User: The target is osmotically inducible protein OsmC from Bacteroidota: MTTANTVYTGELRTSSTHVKSGNELITDAPTDNHGKGETFSPTDLVATALGACMLTVMGIWARRESIDLKDTKVETTKVMASNPRRVAEVHIDFQFPESLQMSDEQWAKMKDVALSCPVAKSLHSDLKQVVNFNQ

The starting nanobody, numbered sequentially along its chain, is: EVQLVESGGGLVQAGGSLRLSCAASGFTSNNGKMYWYRQAPGKQRVVVASIGGMGIKNYSNSVKGRFTISRDNAKNTVYLQMNSLKPEDTAVYYCARVDPSSSSGELHWGQGTQVTVSS

A model of the two together, with the target as the first chain:
Amino acid sequence: MTTANTVYTGELRTSSTHVKSGNELITDAPTDNHGKGETFSPTDLVATALGACMLTVMGIWARRESIDLKDTKVETTKVMASNPRRVAEVHIDFQFPESLQMSDEQWAKMKDVALSCPVAKSLHSDLKQVVNFNQ
Amino acid sequence: EVQLVESGGGLVQAGGSLRLSCAASGFTSNNGKMYWYRQAPGKQRVVVASIGGMGIKNYSNSVKGRFTISRDNAKNTVYLQMNSLKPEDTAVYYCARVDPSSSSGELHWGQGTQVTVSS
């Protein structure tokens, strides 16, 4: 089954349709790579997917534990390298709601779940994942 | 055209304090994540602290509780208050930021400021 259909729409932009839902995702090249910089670049999606994946698996774990993670925030920073041009590092910085109360054992388990998410396990081993939970 | 300029380094006795400053200019945004790294003699450059655009702060375990990062967006300046300094804090301290005007999107580095903590 096809996951998504993607069309190059010109001017360094793509349009992807998620087949099951019909939802659309647009990419643009970043301005430092001659794009317009009006939305996510493909490498921004790589970086953002890591943070989103961590939040998703934490959310699944939290539901099982009857813990509410609503309003957890993540700042994502993409760091590129050259030769070849690639994502060298993705920095993920969490901010949990002030109302969140968890034991030390729950914190340790949740961090382990996040760091083991499918996107984290799928990225190239040379891509450095720098994760700060700010417990 | 982008610049990061560190200042405030020097020689201090163990237990003392220093405040480092990093003035940024030439960036298209004042709200990017700013880092402090340090490089001890013969060692790799490592992150010490960071502060993001949403105000999220991070510290390495070796400095947590002793160092405080802050920023003044009006001056486009980031500070590192270093208290209870130890000889193992001796290093060149660098501020860093992703340069959105760079064709590669790599970290841009300042020149560094030397911190020496005597026992």

All structures and binding outcomes here are computed, not measured.

If the binder carries G53->L, does its predicted binding get stronger?

Model: No, it is predicted to weaken instead. G53, in CDR2, makes a backbone hydrogen bond to target E75. Leucine may crowd that spot, but the variant cannot be placed reliably, so the cause is uncertain. The starting design remains the current lead.

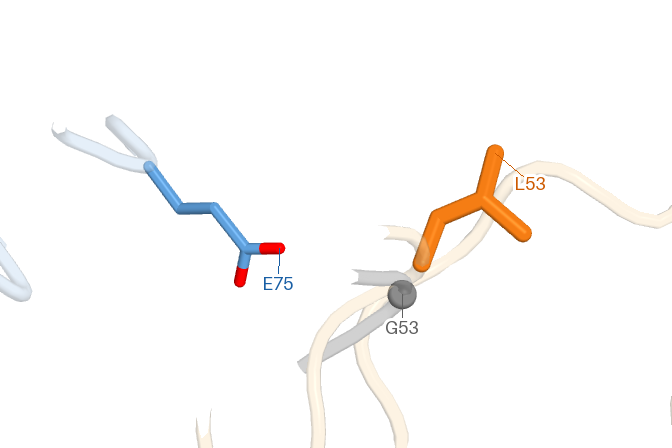
G53->L beside target E75, with the old side chain gray, the new one orange and target residues blue. Dashes in these pictures mark polar contacts in a single prediction; the description keeps to bonds found in a majority of the models.

User: Does L107->D do anything to binding at all?

Model: Yes, it weakens predicted binding and is dropped. L107, in CDR3, rests against target V79. A short, charged aspartate probably suits that nonpolar neighbor poorly, though there is no trustworthy pose to confirm it.

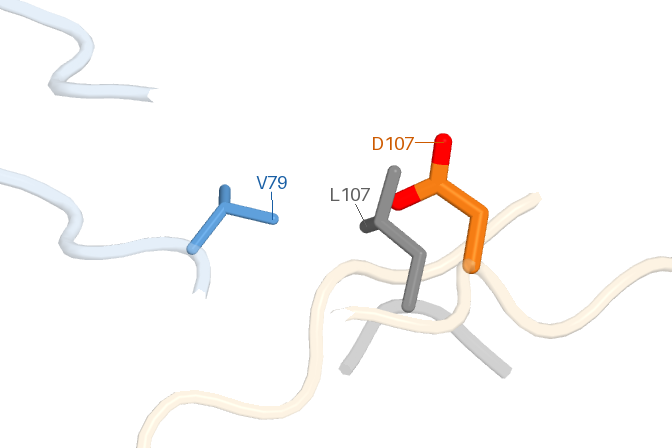
L107->D beside target V79.

User: Does N58->S make this a weaker binder?

Model: Not weaker; it is predicted to be far stronger, and becomes the current lead. Either CDR2 residue hydrogen-bonds to target D93 and N134 and lies against N132. The smaller serine may fit more comfortably, but the unchanged contacts don't explain the gain.

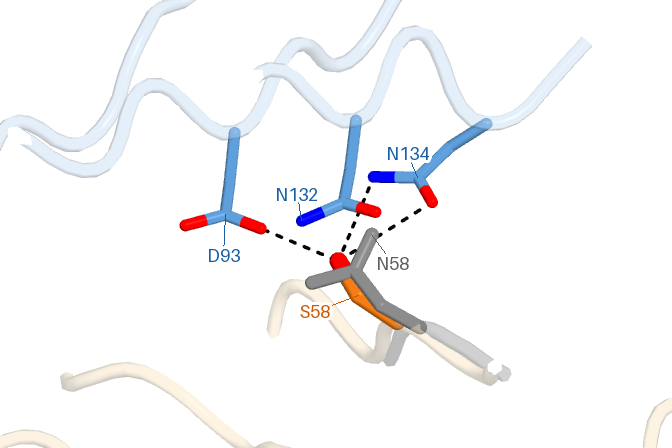
N58->S with target D93, N132 and N134.

User: Is S104->Q with G105->I predicted to improve on the current lead?

Model: No, it is a large setback, so neither stays. In CDR3, Q104 hydrogen-bonds to and leans on target R85, which S104 bonded through backbone. I105 keeps the backbone pairing with target M80 and adds contact with K78, but binder E106 leaves target A81. The added bulk may distort the loop, though neither swap can be blamed alone.

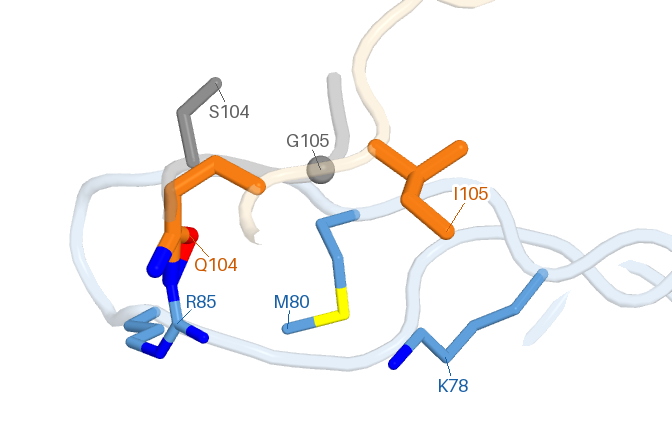
S104->Q and G105->I with target K78, M80 and R85.

User: Does M54->H reduce the binder's affinity?

Model: Yes, predicted affinity falls sharply, so methionine stays. M54, in CDR2, lies along target K73 and E75 with a backbone hydrogen bond to E75, whereas histidine only grazes E75. Binder G53 also loses its bond to E75, and binder I56 leaves target D93 and F94. A new hydrogen bond from binder Y37 to target E89 apparently cannot offset the loosened CDR2.

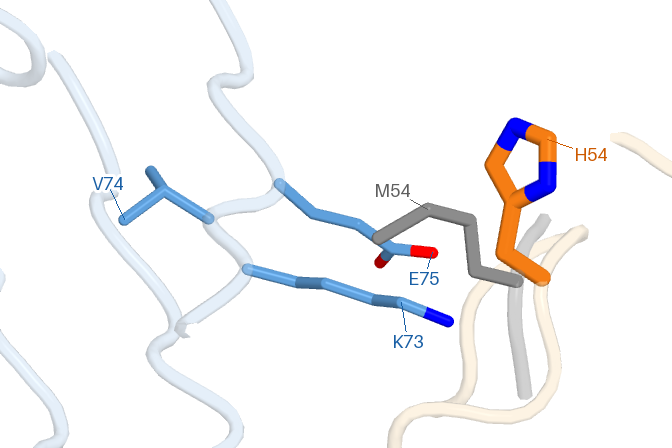
M54->H with target K73, V74 and E75.

User: If the binder carries E106->F and L107->R, does binding get stronger?

Model: Yes, it is predicted to, and this becomes the current lead. F106 sits against target M80 and A81, as glutamate did. R107 keeps the contact with target V79 and adds a salt bridge to E89, plausibly because arginine pairs a nonpolar stem with a positive tip. Binder V98, S102 and S104 gain contacts with target V79, T31 and D32 respectively, while S104 loses its bond to target R85. This step cannot separate the swaps' contributions.

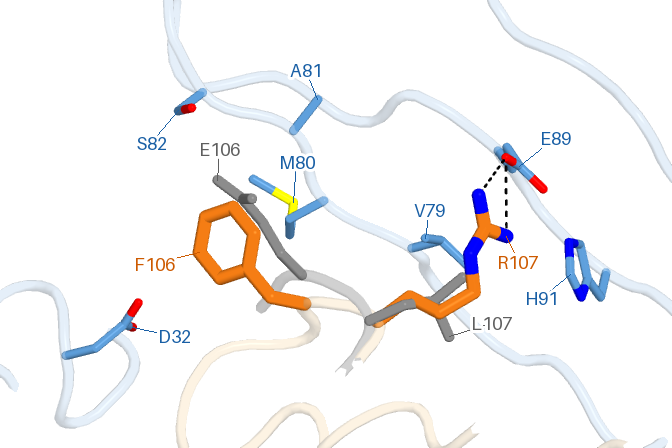
E106->F and L107->R with target residues including V79, M80, A81 and E89.

User: Do V98->I, G105->P and R107->Q together do anything to binding?

Model: Yes, they greatly weaken predicted binding and are discarded. I98 keeps valine's contacts with target T77 and V79. P105 touches V79 but loses the backbone bond to target M80, consistent with proline lacking an amide hydrogen. Q107 gives up target V79 and the E89 salt bridge, and binder S102, S104 and F106 also shed contacts. CDR3 seems to lose several anchors at once.

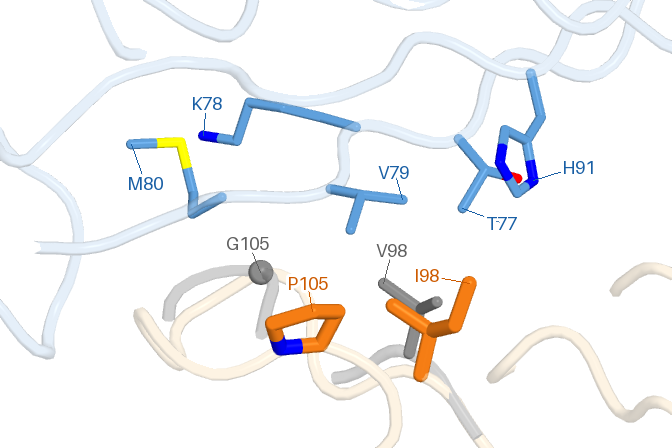
V98->I and G105->P with target residues including T77, V79 and M80.

User: Does P100->A make it a weaker binder?

Model: Not weaker, just about equivalent in the predictions. Neither residue at this CDR3 position has lasting contact with the target, and the current lead is unchanged.

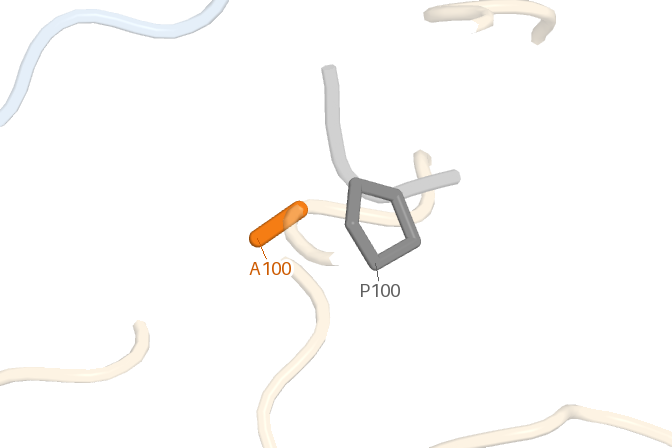
P100->A, with no target residue near enough to draw.

User: Is the combination of M34->S, M54->W and P100->A predicted to be an improvement?

Model: Yes, an improvement, and all three pass into the current lead. W54 keeps methionine's contacts with target K73 and E75, including the backbone bond. Binder G55 gains its own backbone bond to E75, while binder V98 leaves target V79. Binder positions 34, in CDR1, and 100 make no stable target contact before or after. Tryptophan's broad ring may settle CDR2, but an indirect effect of the other swaps remains possible.

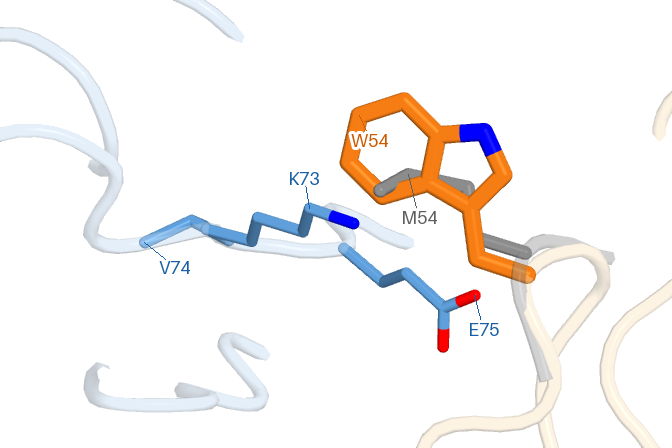
M54->W with target K73, V74 and E75.

User: Does S102->T reduce affinity?

Model: No, predicted affinity stays about as it is, and serine is retained. S102, in CDR3, has a backbone hydrogen bond to target T31, while threonine makes no persistent contact, suggesting that the bond matters little.

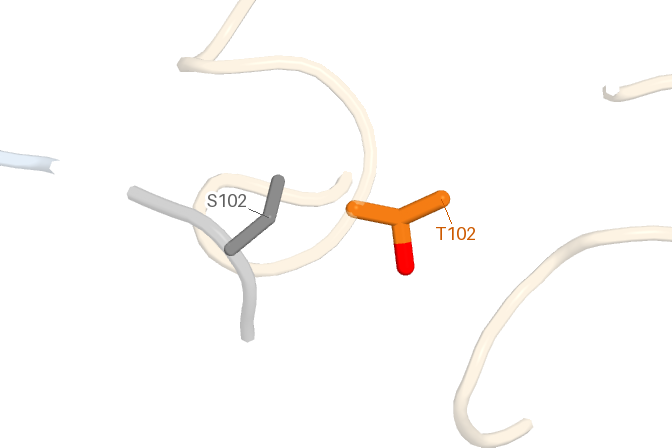
S102->T, with the old binder laid onto the new pose and no target residue near enough to draw.

User: If the binder carries Y35->R and S103->K, does binding get stronger?

Model: No, it is predicted to weaken greatly, so neither is kept. In CDR1, R35 touches and hydrogen-bonds to target H91, as tyrosine did. K103, like serine, only skims the target loop at T31 and D32. Binder K33 gains a bond to target H91, and binder G55 loses its bond to target E75. Extra positive charge may be unwelcome, but these contacts don't account for so large a drop.

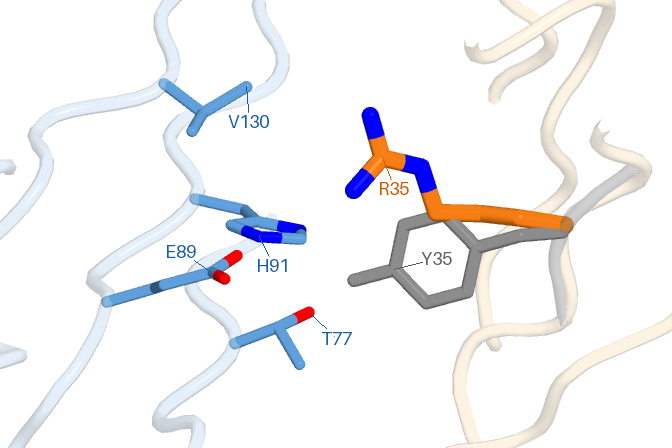
Y35->R with target T77, E89, H91 and V130.

User: Does Y35->L with G53->A do anything to binding?

Model: Not really, it is predicted to be neutral, and the current lead stands. L35 loses tyrosine's hydrogen bond and hardly reaches target H91, while A53 keeps the backbone bond to target E75. Binder G55 loses its E75 bond, but binder K33 bonds to target H91 and binder V98 regains target V79, perhaps compensating. Alanine seems to fit at 53 where leucine may be too large.

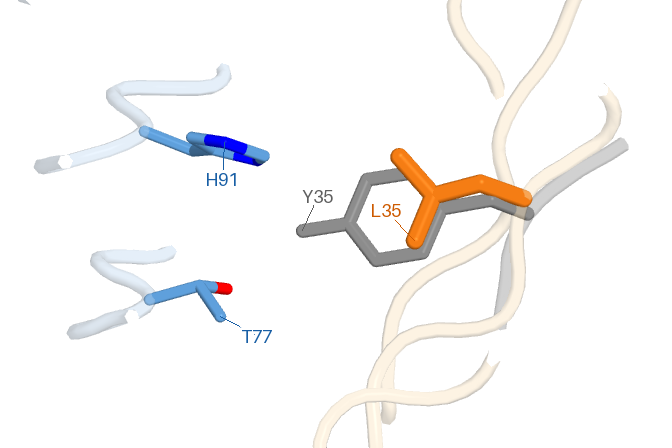
Y35->L with target T77 and H91.

User: Does W54->F make it a weaker binder?

Model: Yes, a weaker binder by prediction, so tryptophan stays. Phenylalanine keeps the same contacts with target K73 and E75, so they don't explain the loss. Since histidine also fares poorly against methionine, reach along those long target side chains may matter more than having a ring.

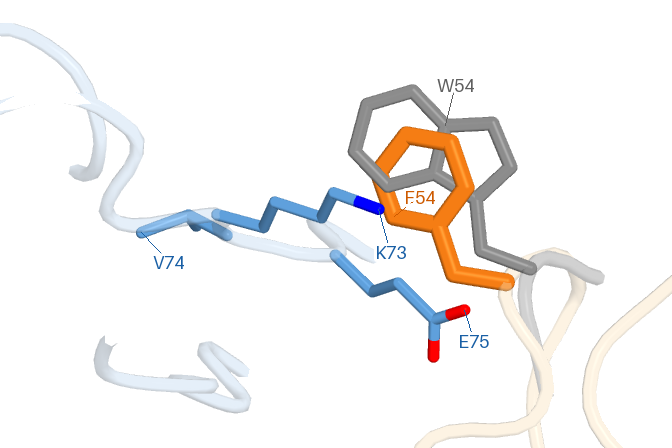
W54->F with target K73, V74 and E75.

User: Is S34->T with S58->N predicted to improve on the current lead?

Model: No, it is a step backward, and both serines stay. Binder position 34 still has no stable target contact, and N58 meets target D93, N132 and N134 just as serine does. The result agrees with the earlier preference for S58, although T34 may contribute.

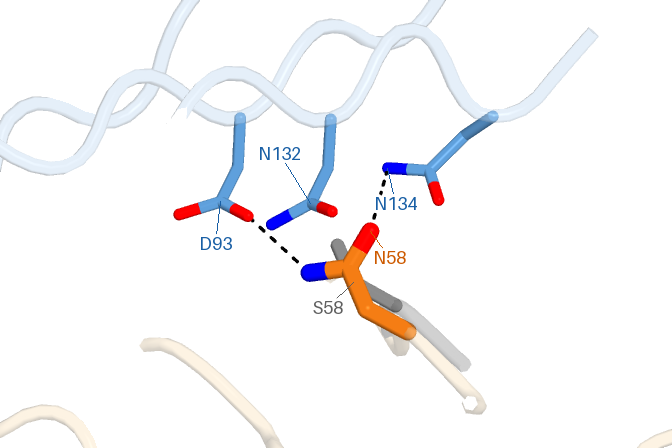
S58->N with target D93, N132 and N134.

User: Do G52->L, S103->P and G105->R reduce affinity?

Model: Yes, predicted affinity drops steeply, and none is carried forward. In the current lead, G52 in CDR2 brushes target E75, binder S103 skims target P30 to D32, and binder G105 pairs with the backbone of target M80. Replacing glycines and adding proline could strain both loops, but the variant's placement is too uncertain to tell.

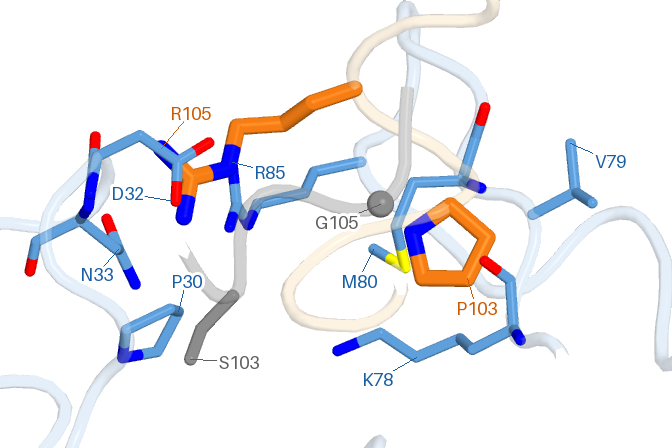
G105->R and S103->P laid onto the earlier design's pose, near target residues including P30, D32, K78 and M80.

User: If the binder carries S102->K, does binding get stronger?

Model: No, predicted binding stays about the same, so the swap is not adopted. Lysine trades serine's backbone bond to target T31 for a backbone pairing with target D32, again suggesting a tolerant position.

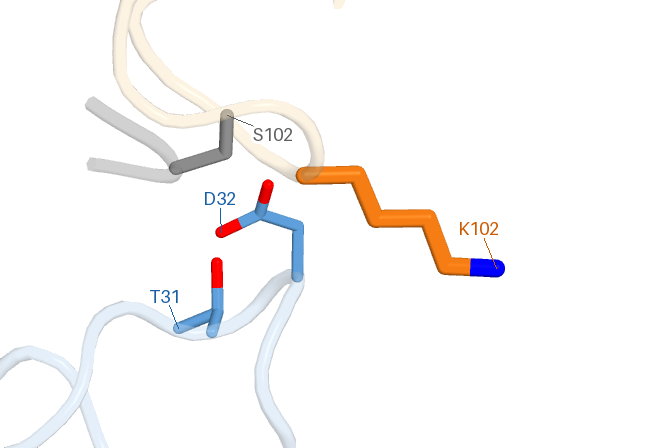
S102->K with target T31 and D32.

User: Which design comes out best overall?

Model: The one carrying M34->S, M54->W, N58->S, P100->A, E106->F and L107->R is predicted to bind far better than the start, with a confidently modelled interface.

Its sequence is: EVQLVESGGGLVQAGGSLRLSCAASGFTSNNGKSYWYRQAPGKQRVVVASIGGWGIKSYSNSVKGRFTISRDNAKNTVYLQMNSLKPEDTAVYYCARVDASSSSGFRHWGQGTQVTVSS

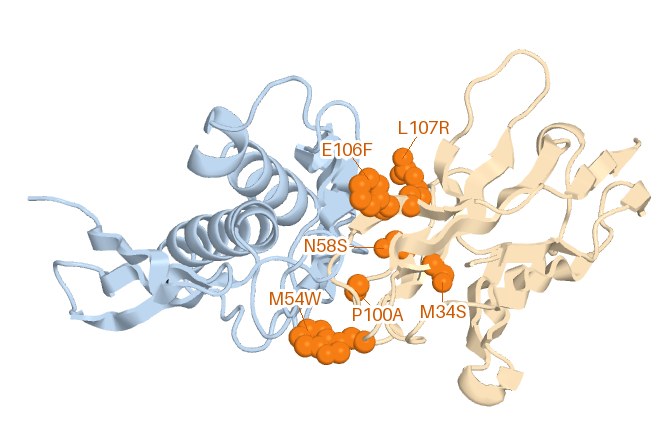
The whole final complex, with the target pale blue, the binder pale orange and side chains that differ from the start as orange spheres.

User: What does this target want from a binder?

Model: The predictions favor CDR2 and CDR3 held closely against the target's strands. In CDR2, that means a small residue at 53, a far-reaching side chain such as tryptophan at 54 over target K73 and E75, and backbone bonds to E75. Binder I56 lies alongside, and serine is preferred to asparagine at 58, beside target D93 and N134. In CDR1, K33 forms a salt bridge with target D93 and Y35 meets target H91, though leucine at 35 is tolerated alongside G53->A.

In CDR3, they favor G105 paired with the backbone of target M80, and F106 together with R107, covering target V79 to S82 and offering a positive charge to E89. Binder positions 100 and 102 appear tolerant of the swaps tried.

The predictions disfavor leucine at binder position 53, histidine or phenylalanine at 54, and aspartate at 107. They also go strongly against Y35->R with S103->K, and against every combination tried that replaces G105, although no step changes that glycine alone.